# Nanobody substitutions against a ribonuclease P protein

The target was the ribonuclease P protein component from the Patescibacteria group.

Target sequence: MSLKISCLTKGKDFDQIFKCGRSYYSSYFGLKILPSQTETSRLGIVISGKVSKKARERNQLKRRIREFFRLEIGKLKPGYDFLVIALPGAADKKYRDMVALLRQSLDRLKLLK

Starting nanobody, numbered sequentially along the chain: EVQLVESGGGLVQPGGSLRLSCAASGFTSPIRIDSWVRQAPGKGLEWIGRILPYDITYYNPSLKSLVTISRDNSKNTLYLQMNSLRAEDTATYYCARNVPGPDGVINFNILKADYWGQGTTVTVSS

Here is the predicted structure of the unmutated complex.
């Protein structure tokens, strides 16, 4: 099984994860998961317009979320699609606080090996 | 006792607009996912859309230009605004809710919600 993660990029990919699966909402992130239709895990990121009006801040947050998953993919159960939804206040969190919240969510969703 | 109650259905002319309401009572969790679903006579269930925490909405692509889902948390009420109605929009309209289980996880199939309303009927006369 590949230890790489691909990006969710198309509306068809989003349709399934919005219709089915499991979700957990922490204070600053919603995490939705669904078994992947491929063997490769995929990551989508949605940043609410209420998180930041500044494109630079939204892009920095996306980079941090992608980096978290890149570093953690080997510790996760394979074959899942992940959708991270950033909520108001998420852009103000330090990287370590974001990591803690995302790991909590993955643990609650039973995705840690 | 938890309850979802739809209202606002009735007879409407083609091209008209209608706002449906769904009053929620007895629920304790502030985290939930709400949906609108409809069933035309003799047909299966068709999802319309859903509203996630922080009012993030997702719509059936075939309906998204015609509908808007919103809610007013102070009134515990979910809304469906429908515009440019046509005869094929004649259906019973249901609201539905998914809530976290004991582990904090929301399990979801858009047509298999934890709670359903009784429905309100919309008839679009041709």
């Amino acid at each position: 099984m590949s230890l790489k993660i691909s990006c969710l990029t198309k509306g068809k990919d989003f349709d399934q994860i919005f219709k089915c699966g499991r979700s957990y909402y922490s204070s600053y992130f919603g995490l939705k998961i669904l078994p992947s239709q491929t063997e490769t895990s995929r990551l989508g990121i949605v940043i609410s317009g209420k998180v930041s009006k500044k494109a630079r801040e939204r892009n920095q947050l996306k980079r941090r979320i992608r980096e978290f998953f890149r570093l953690e993919i080997g510790k996760l159960k394979p074959g899942y699609d992940f959708l991270v939804i950033a909520l108001p206040g998420a852009a103000d969190k330090k990287y370590r606080d974001m990591v803690a919240l995302l790991r909590q969510s993955l643990d609650r969703l039973k995705l840690l090996k | 006792e938890v309850q979802l109650v739809e209202s606002g259905g009735g007879l409407v002319q083609p091209g008209g607009s209608l706002r449906l309401s769904c009053a929620a009572s007895g629920f304790t969790s502030p985290i939930r996912i709400d949906s609108w679903v409809r069933q035309a006579p003799g047909k299966g269930l068709e999802w319309i859309g859903r509203i996630l925490p922080y009012d993030i909405t997702y719509y059936n692509p075939s309906l998204k230009s015609l509908v808007t889902i919103s809610r007013d948390n102070s009134k515990n009420t979910l809304y469906l605004q429908m515009n440019s109605l046509r005869a094929e929009d004649t259906a019973t309209y249901y609201c539905a809710r998914n809530v976290p289980g004991p582990d904090g996880v929301i399990n979801f199939n858009i047509l298999k919600a934890d709670y359903w309303g009784q429905g309100t009927t919309v008839t679009v006369s041709s």

All structures and outcomes here were computational predictions, and none was measured at the bench.

## L111D

The CDR3 substitution L111D came out far behind the starting design in the prediction. Leu111 had made no consistent contact with the target, yet with aspartate there the nanobody could not be placed reliably. The contacts did not explain the loss.

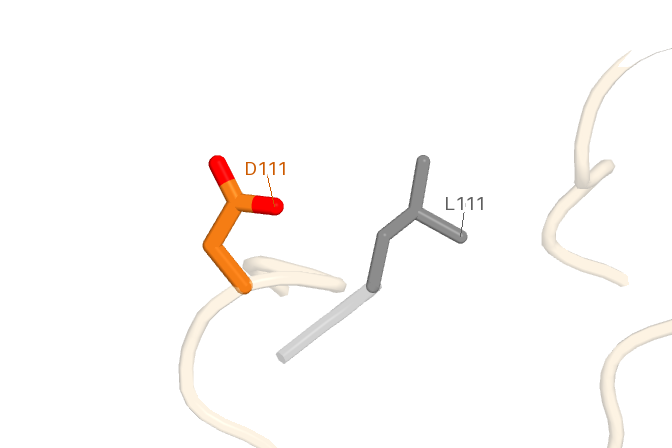
L111D overlaid on the earlier pose, with the old side chain gray and the new one orange; target residues, blue in other close-ups, are too distant to appear. In every panel, a dashed line is a polar contact in that particular model; a bond that most other predictions lack is treated as absent in the text.

## G104F

G104F, also in CDR3, fell far behind. Gly104 had only grazed the target's Ser23 and Tyr24, and the mutant had no dependable docking position. A large ring may have been hard to accommodate, or the loop may have needed glycine's backbone freedom.

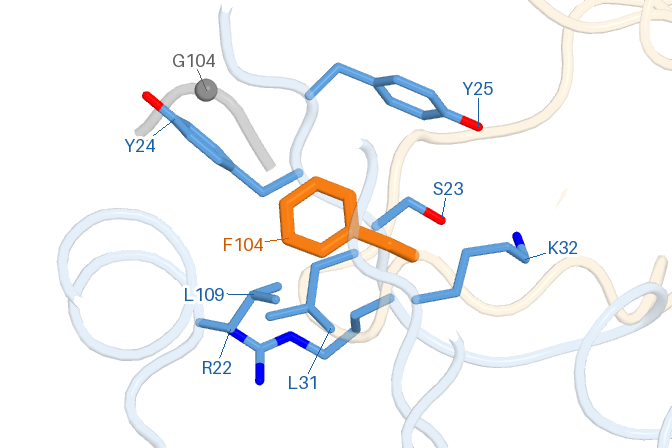
G104F overlaid on the earlier pose, near target Arg22, Ser23, Tyr24 and Tyr25.

## I33R and G104L

Pairing I33R in CDR1 with G104L put the mutant far behind. Ile33 had lightly touched target Ser23 and Lys32, and Gly104 had skimmed Ser23 and Tyr24; afterward, the binding mode was uncertain. Positive charge near Lys32 and bulk at binder position 104 were both plausible causes.

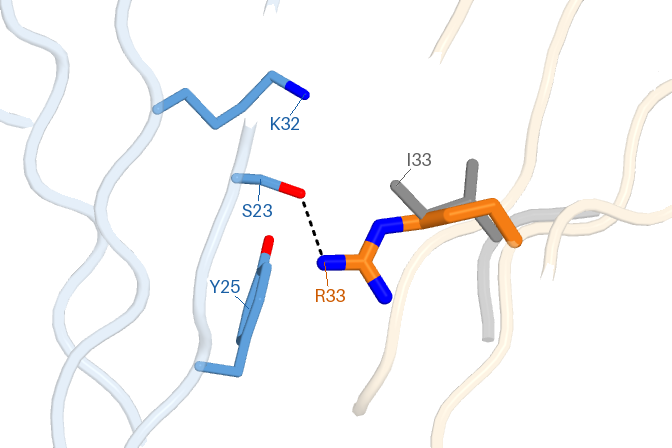
I33R with target Ser23, Tyr25 and Lys32.

## L52D and N107F

The prediction placed L52D in CDR2 with N107F in CDR3 far behind the starting design, which remained the current lead. Leu52 had rested against target Phe18, while Asn107 had brushed Gly21 and Arg22. No convincing complex emerged. A carboxylate would be a poor partner for Phe18's nonpolar ring, although the added phenylalanine could also have interfered.

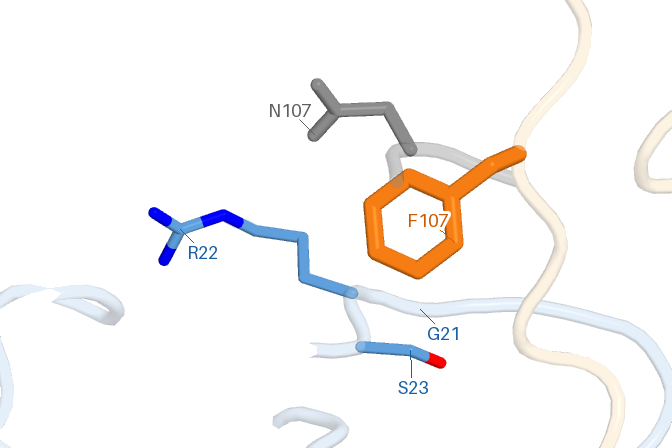
N107F overlaid on the earlier pose, beside target Gly21, Arg22 and Ser23.

## R50G and L52I

The CDR2 pair R50G and L52I came out ahead and became the current lead. Arg50 had hydrogen-bonded to the backbone of target Phe18, but had also held its positive charge close to Lys32. Gly50 made no lasting contact. At binder position 52, leucine's packing against Phe18 gave way to isoleucine's against target Tyr25 and Ile85. Relief of repulsion and a better hydrophobic fit could each have contributed.

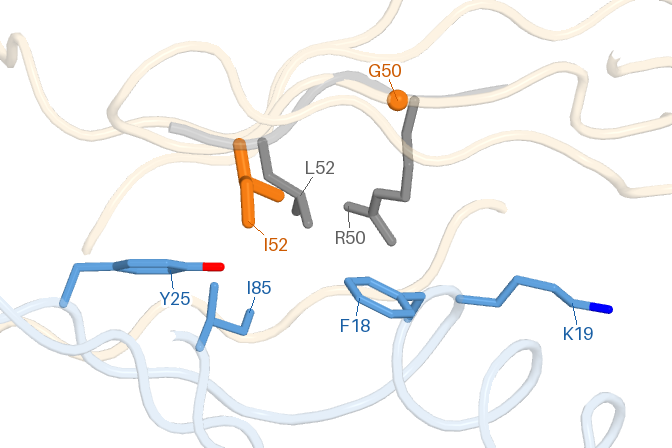
R50G and L52I with target Phe18, Lys19, Tyr25 and Ile85.

## Y54R and V105Y

With Y54R in CDR2 and V105Y in CDR3, the mutant landed far behind the current lead. Tyr54 had lain against target Leu87 and Pro88 and hydrogen-bonded to the Ser27 backbone. Val105 had nestled among target Arg22, Arg108 and Leu109. The mutant could not be docked with confidence, perhaps because arginine brought charge to a nonpolar patch or because tyrosine outgrew valine's space.

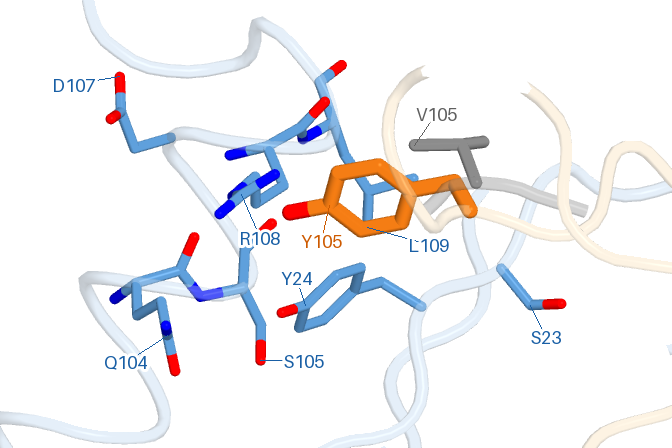
V105Y overlaid on the earlier pose, near target Tyr24, Arg108 and Leu109.

## Y58L and G104W

Y58L in CDR2 combined with G104W trailed by a wide margin. Leu58 kept tyrosine's contact with target Phe18, and Trp104 leaned on target Tyr24, which glycine had hardly reached. Elsewhere, binder Tyr54 lost its contact with Pro88. Every larger residue tried at 104 had now accompanied a large setback, suggesting a preference for glycine, though only G104F tested that alone.

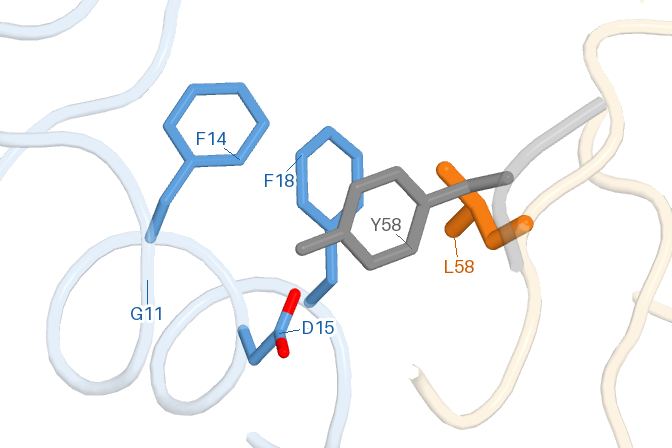
Y58L with target Gly11, Phe14, Asp15 and Phe18.

## P53M and Y58G

The CDR2 mutant carrying P53M and Y58G came out behind. Pro53 had touched target Tyr25, whereas Met53 also reached Phe18, Lys32 and Ile85. Gly58 gave up tyrosine's packing against Phe18. The nanobody shifted, separating its Tyr54 from target Leu87 and its Val105 from Arg22. Methionine's wider reach apparently did not make up for what was lost.

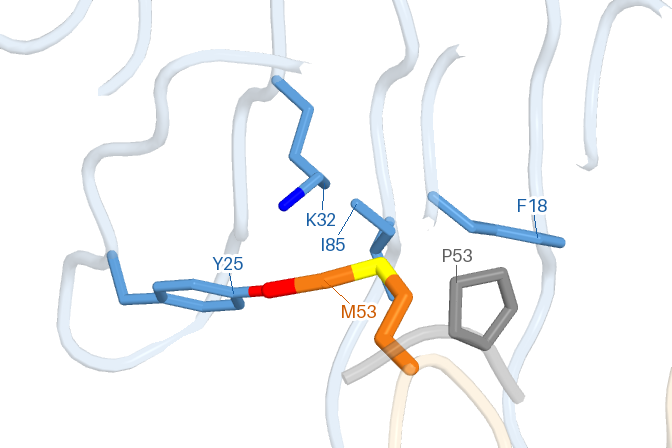
P53M with target Phe18, Tyr25, Lys32 and Ile85, the old binder superimposed on the new pose.

## I33Y

I33Y finished about level with the current lead and was not kept. Where isoleucine had only skimmed target Ser23 and Lys32, tyrosine hydrogen-bonded to both and pressed against Tyr25 and Lys32. However, binder Ile52 lost its contacts with Tyr25 and Ile85, and binder Ile106 also parted from Tyr25. The gains and losses seemed to cancel.

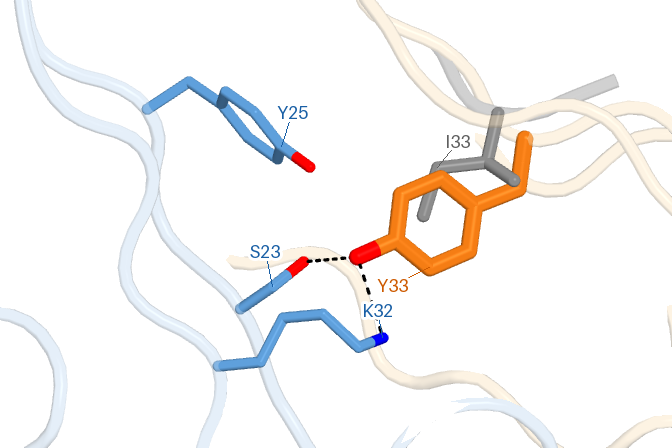
I33Y beside target Ser23, Tyr25 and Lys32.

## F108D and I110V

Together, F108D and I110V in CDR3 moved ahead in the prediction, and both were carried forward. Phe108 had packed against target Phe18 and Lys19. Asp108 kept the backbone hydrogen bond to target Gly21, settled against Gly21 and Arg22, and added a hydrogen bond to Ser23 and a salt bridge to Lys32. Val110 retained the backbone bond to target Lys19 but lacked isoleucine's packing there. Matching Lys32 with an acid was the likelier source of the gain, although the paired substitutions left that unproven.

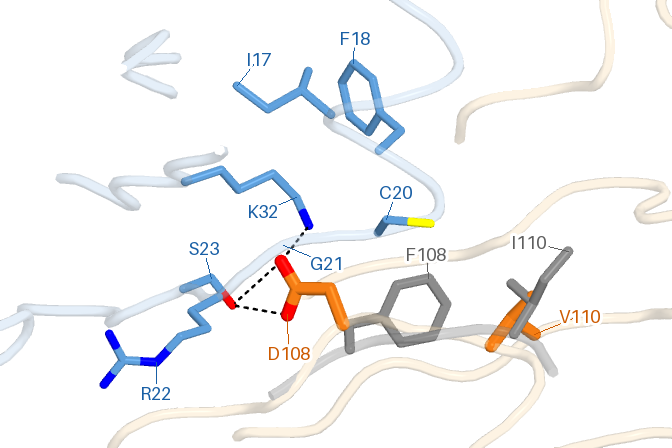
F108D and I110V with target Phe18, Gly21, Arg22, Ser23 and Lys32.

## I52L and I106E

The reversion I52L, joined by I106E in CDR3, dropped far behind. Leu52 returned to target Phe18, abandoning Tyr25 and Ile85. Glu106 preserved the backbone hydrogen bond to target Ser23 but lost isoleucine's contact with Tyr25. Both substitutions thus took nonpolar cover from the same ring, which may have accounted for the size of the drop.

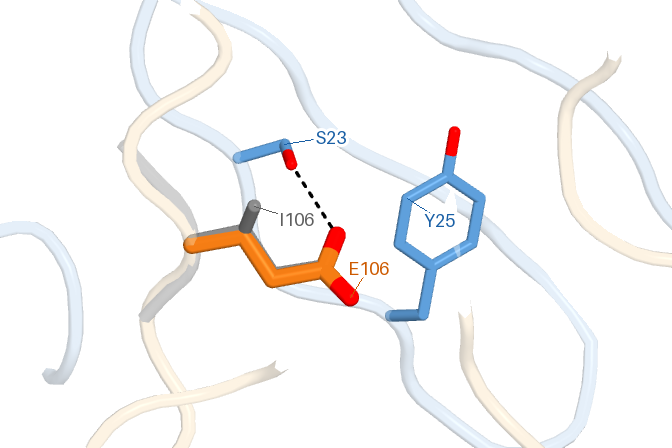
I106E with target Ser23 and Tyr25.

## L111D on the current lead

Tried on this later background, L111D came out roughly even and was not adopted. Neither leucine nor aspartate engaged the target steadily. The contrast with its earlier large setback suggested that tolerance here depended on the rest of the nanobody.

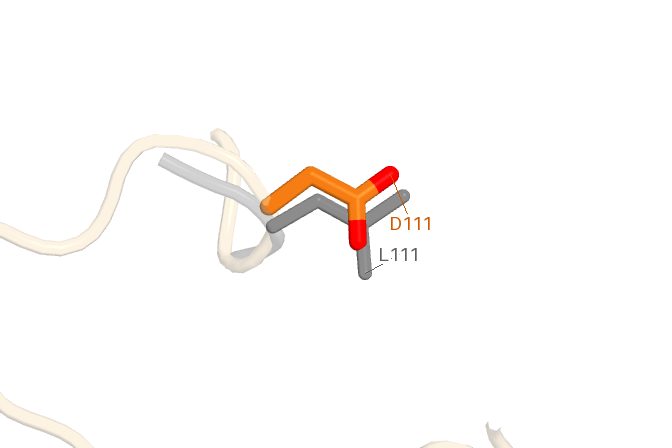
L111D, with no target residue near enough to be shown.

## V110E

V110E left the mutant behind the current lead. Valine and glutamate both made the backbone hydrogen bond to target Lys19, so the contacts offered no clear reason. Glutamate gained no salt bridge, despite sitting beside a lysine.

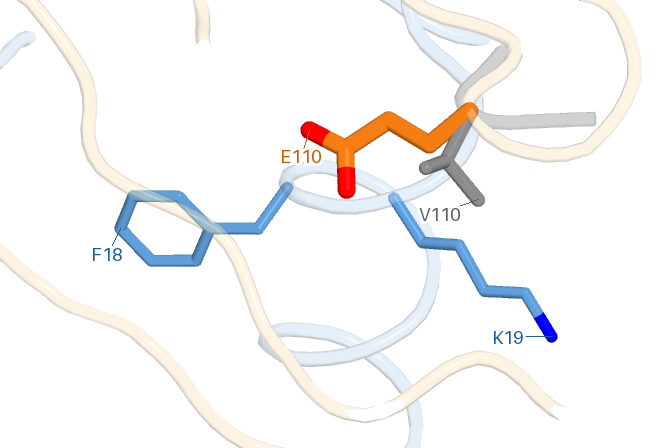
V110E next to target Phe18 and Lys19.

## Y58V and D108Q

The prediction put Y58V with D108Q behind. Val58 still touched target Phe18 but lost tyrosine's hydrogen bond to that residue's backbone. Gln108 made its own bond to the Phe18 backbone and kept the one to Gly21, while giving up the Lys32 salt bridge, the Ser23 hydrogen bond and the packing against Gly21 and Arg22. This fitted a preference for negative charge at binder position 108, though losing Tyr58 could also have mattered.

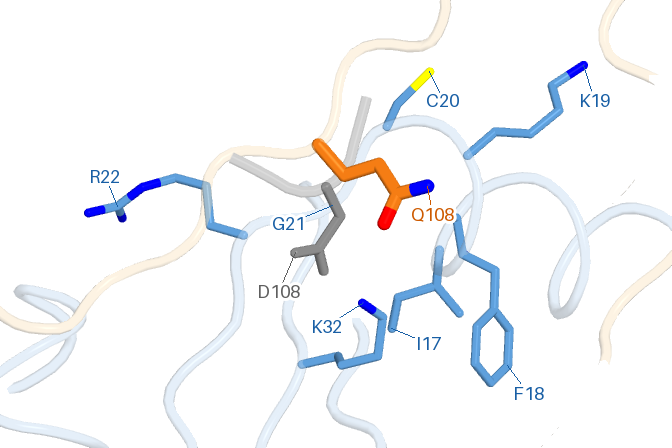
D108Q among target Phe18, Gly21, Arg22 and Lys32.

## S29F

S29F in CDR1 roughly tied with the current lead, so serine stayed. Neither side chain held a contact with the target, and the added hydrophobic surface presumably had nothing there to bury against.

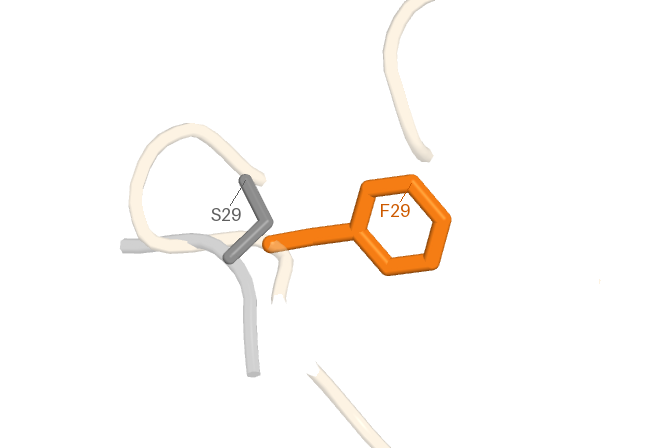
S29F, with no target residue within drawing distance.

## Y54G

Y54G came out ahead, giving a new current lead. Tyrosine's packing against target Leu87 and Pro88 disappeared, and glycine only brushed Ser48, Lys50 and Leu87. Its CDR2 neighbors gained instead: Asp55 formed a salt bridge with target Lys50, Ile56 met Val46, and Ile52 exchanged Tyr25 for Phe18. Removing the ring, or freeing the backbone, probably let the loop settle more favorably against the target.

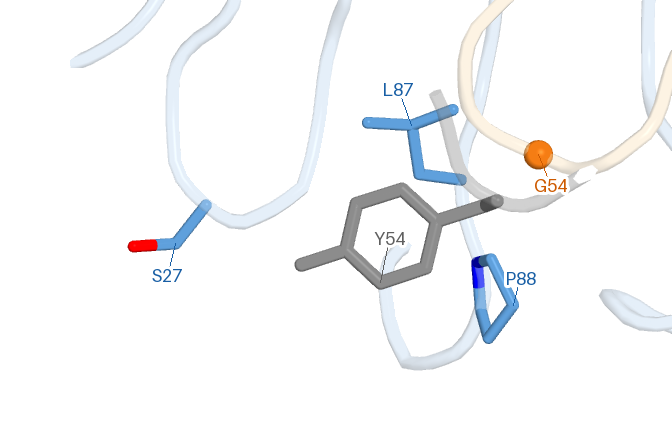
Y54G with target Ser27, Leu87 and Pro88.

## P53L and D103N

P53L in CDR2 with D103N in CDR3 fell behind. Leu53 kept proline's contact with target Tyr25 and added Leu87, and binder Ile52 regained Tyr25. Asn103 made the same backbone hydrogen bond to target Arg108 as aspartate had. These contacts did not account for the decline, which might have reflected the loss of proline's rigidity or of a negative charge near Arg108.

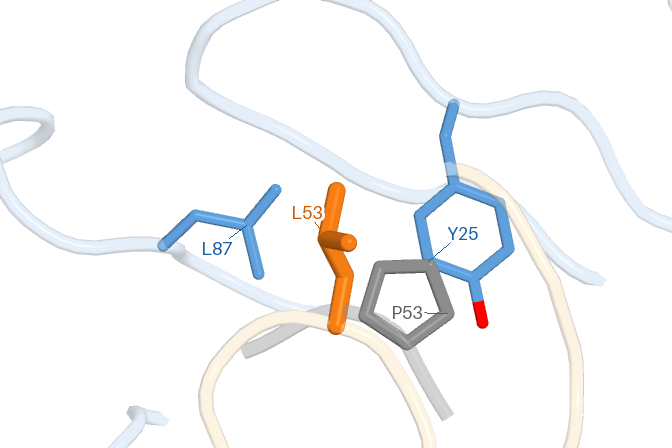
P53L beside target Tyr25 and Leu87.

## V105I

V105I came out neither clearly ahead nor behind and was not retained. Isoleucine kept valine's contacts with target Arg22 and Leu109 but lost Arg108, while the backbone of binder Gly54 gained a hydrogen bond to target Ser48. The site seemed to tolerate a slightly larger branched side chain without benefiting from it.

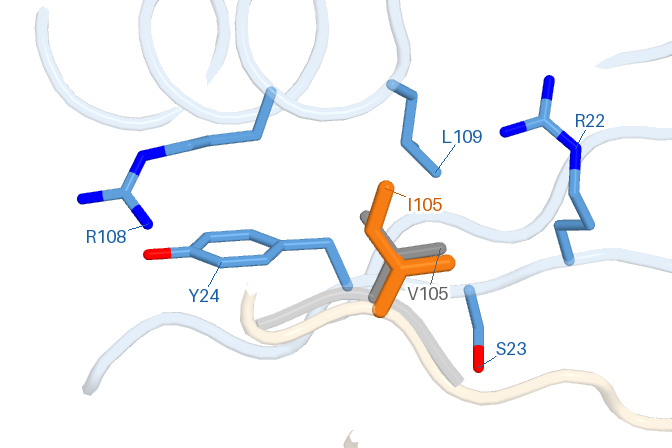
V105I with target Arg22, Tyr24, Arg108 and Leu109.

## R50G, L52I, Y54G, F108D and I110V together

The best design overall carried R50G, L52I, Y54G, F108D and I110V. It came out far ahead of the starting nanobody, with a confidently predicted interface.

Final sequence: EVQLVESGGGLVQPGGSLRLSCAASGFTSPIRIDSWVRQAPGKGLEWIGGIIPGDITYYNPSLKSLVTISRDNSKNTLYLQMNSLRAEDTATYYCARNVPGPDGVINDNVLKADYWGQGTTVTVSS

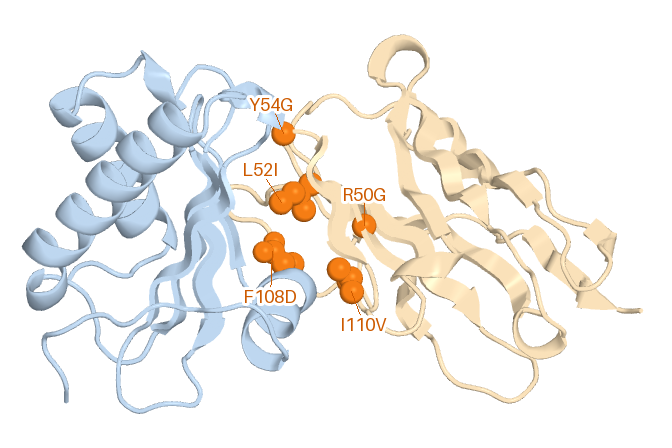
The whole final complex, with the target pale blue, the binder pale orange and side chains that differ from the start as orange spheres.

## What the predictions favored against this target

The predictions favored a CDR3 whose backbone paired with the target's, joining binder Ile106, Asp108 and Val110 to Ser23, Gly21 and Lys19, respectively. Along that stretch they preferred an acid at 108 facing target Lys32 and Ser23, and branched nonpolar side chains at 105 against Arg22 and Leu109, at 106 against Tyr25, and at 110 beside Lys19. The backbone of binder Asp103 added a hydrogen bond to target Arg108.

In CDR2, the favored arrangement covered the target's hydrophobic residues: Ile52 on Phe18 and Ile85, Pro53 on Tyr25, and Tyr58 on Phe18. Glycine at 54 appeared to let binder Asp55 reach Lys50 and Ile56 reach Val46, while glycine at 50 left no positive side chain there to oppose Lys32. Binder Ile31, Trp47 and Pro61 met target Tyr25, Lys19 and Asp15, respectively, but were never varied.

Single substitutions argued against a bulky ring at binder position 104 and glutamate at 110. Paired substitutions argued, less directly, against arginine near target Lys32, acids at the packing positions 52 and 106, tyrosine at 105, and replacing Pro53 or Tyr58. Extra contacts from larger side chains did not put a mutant ahead. The predictions instead favored compact hydrophobic packing, room for the loops to settle, and acids placed where they could pair with the target's lysines.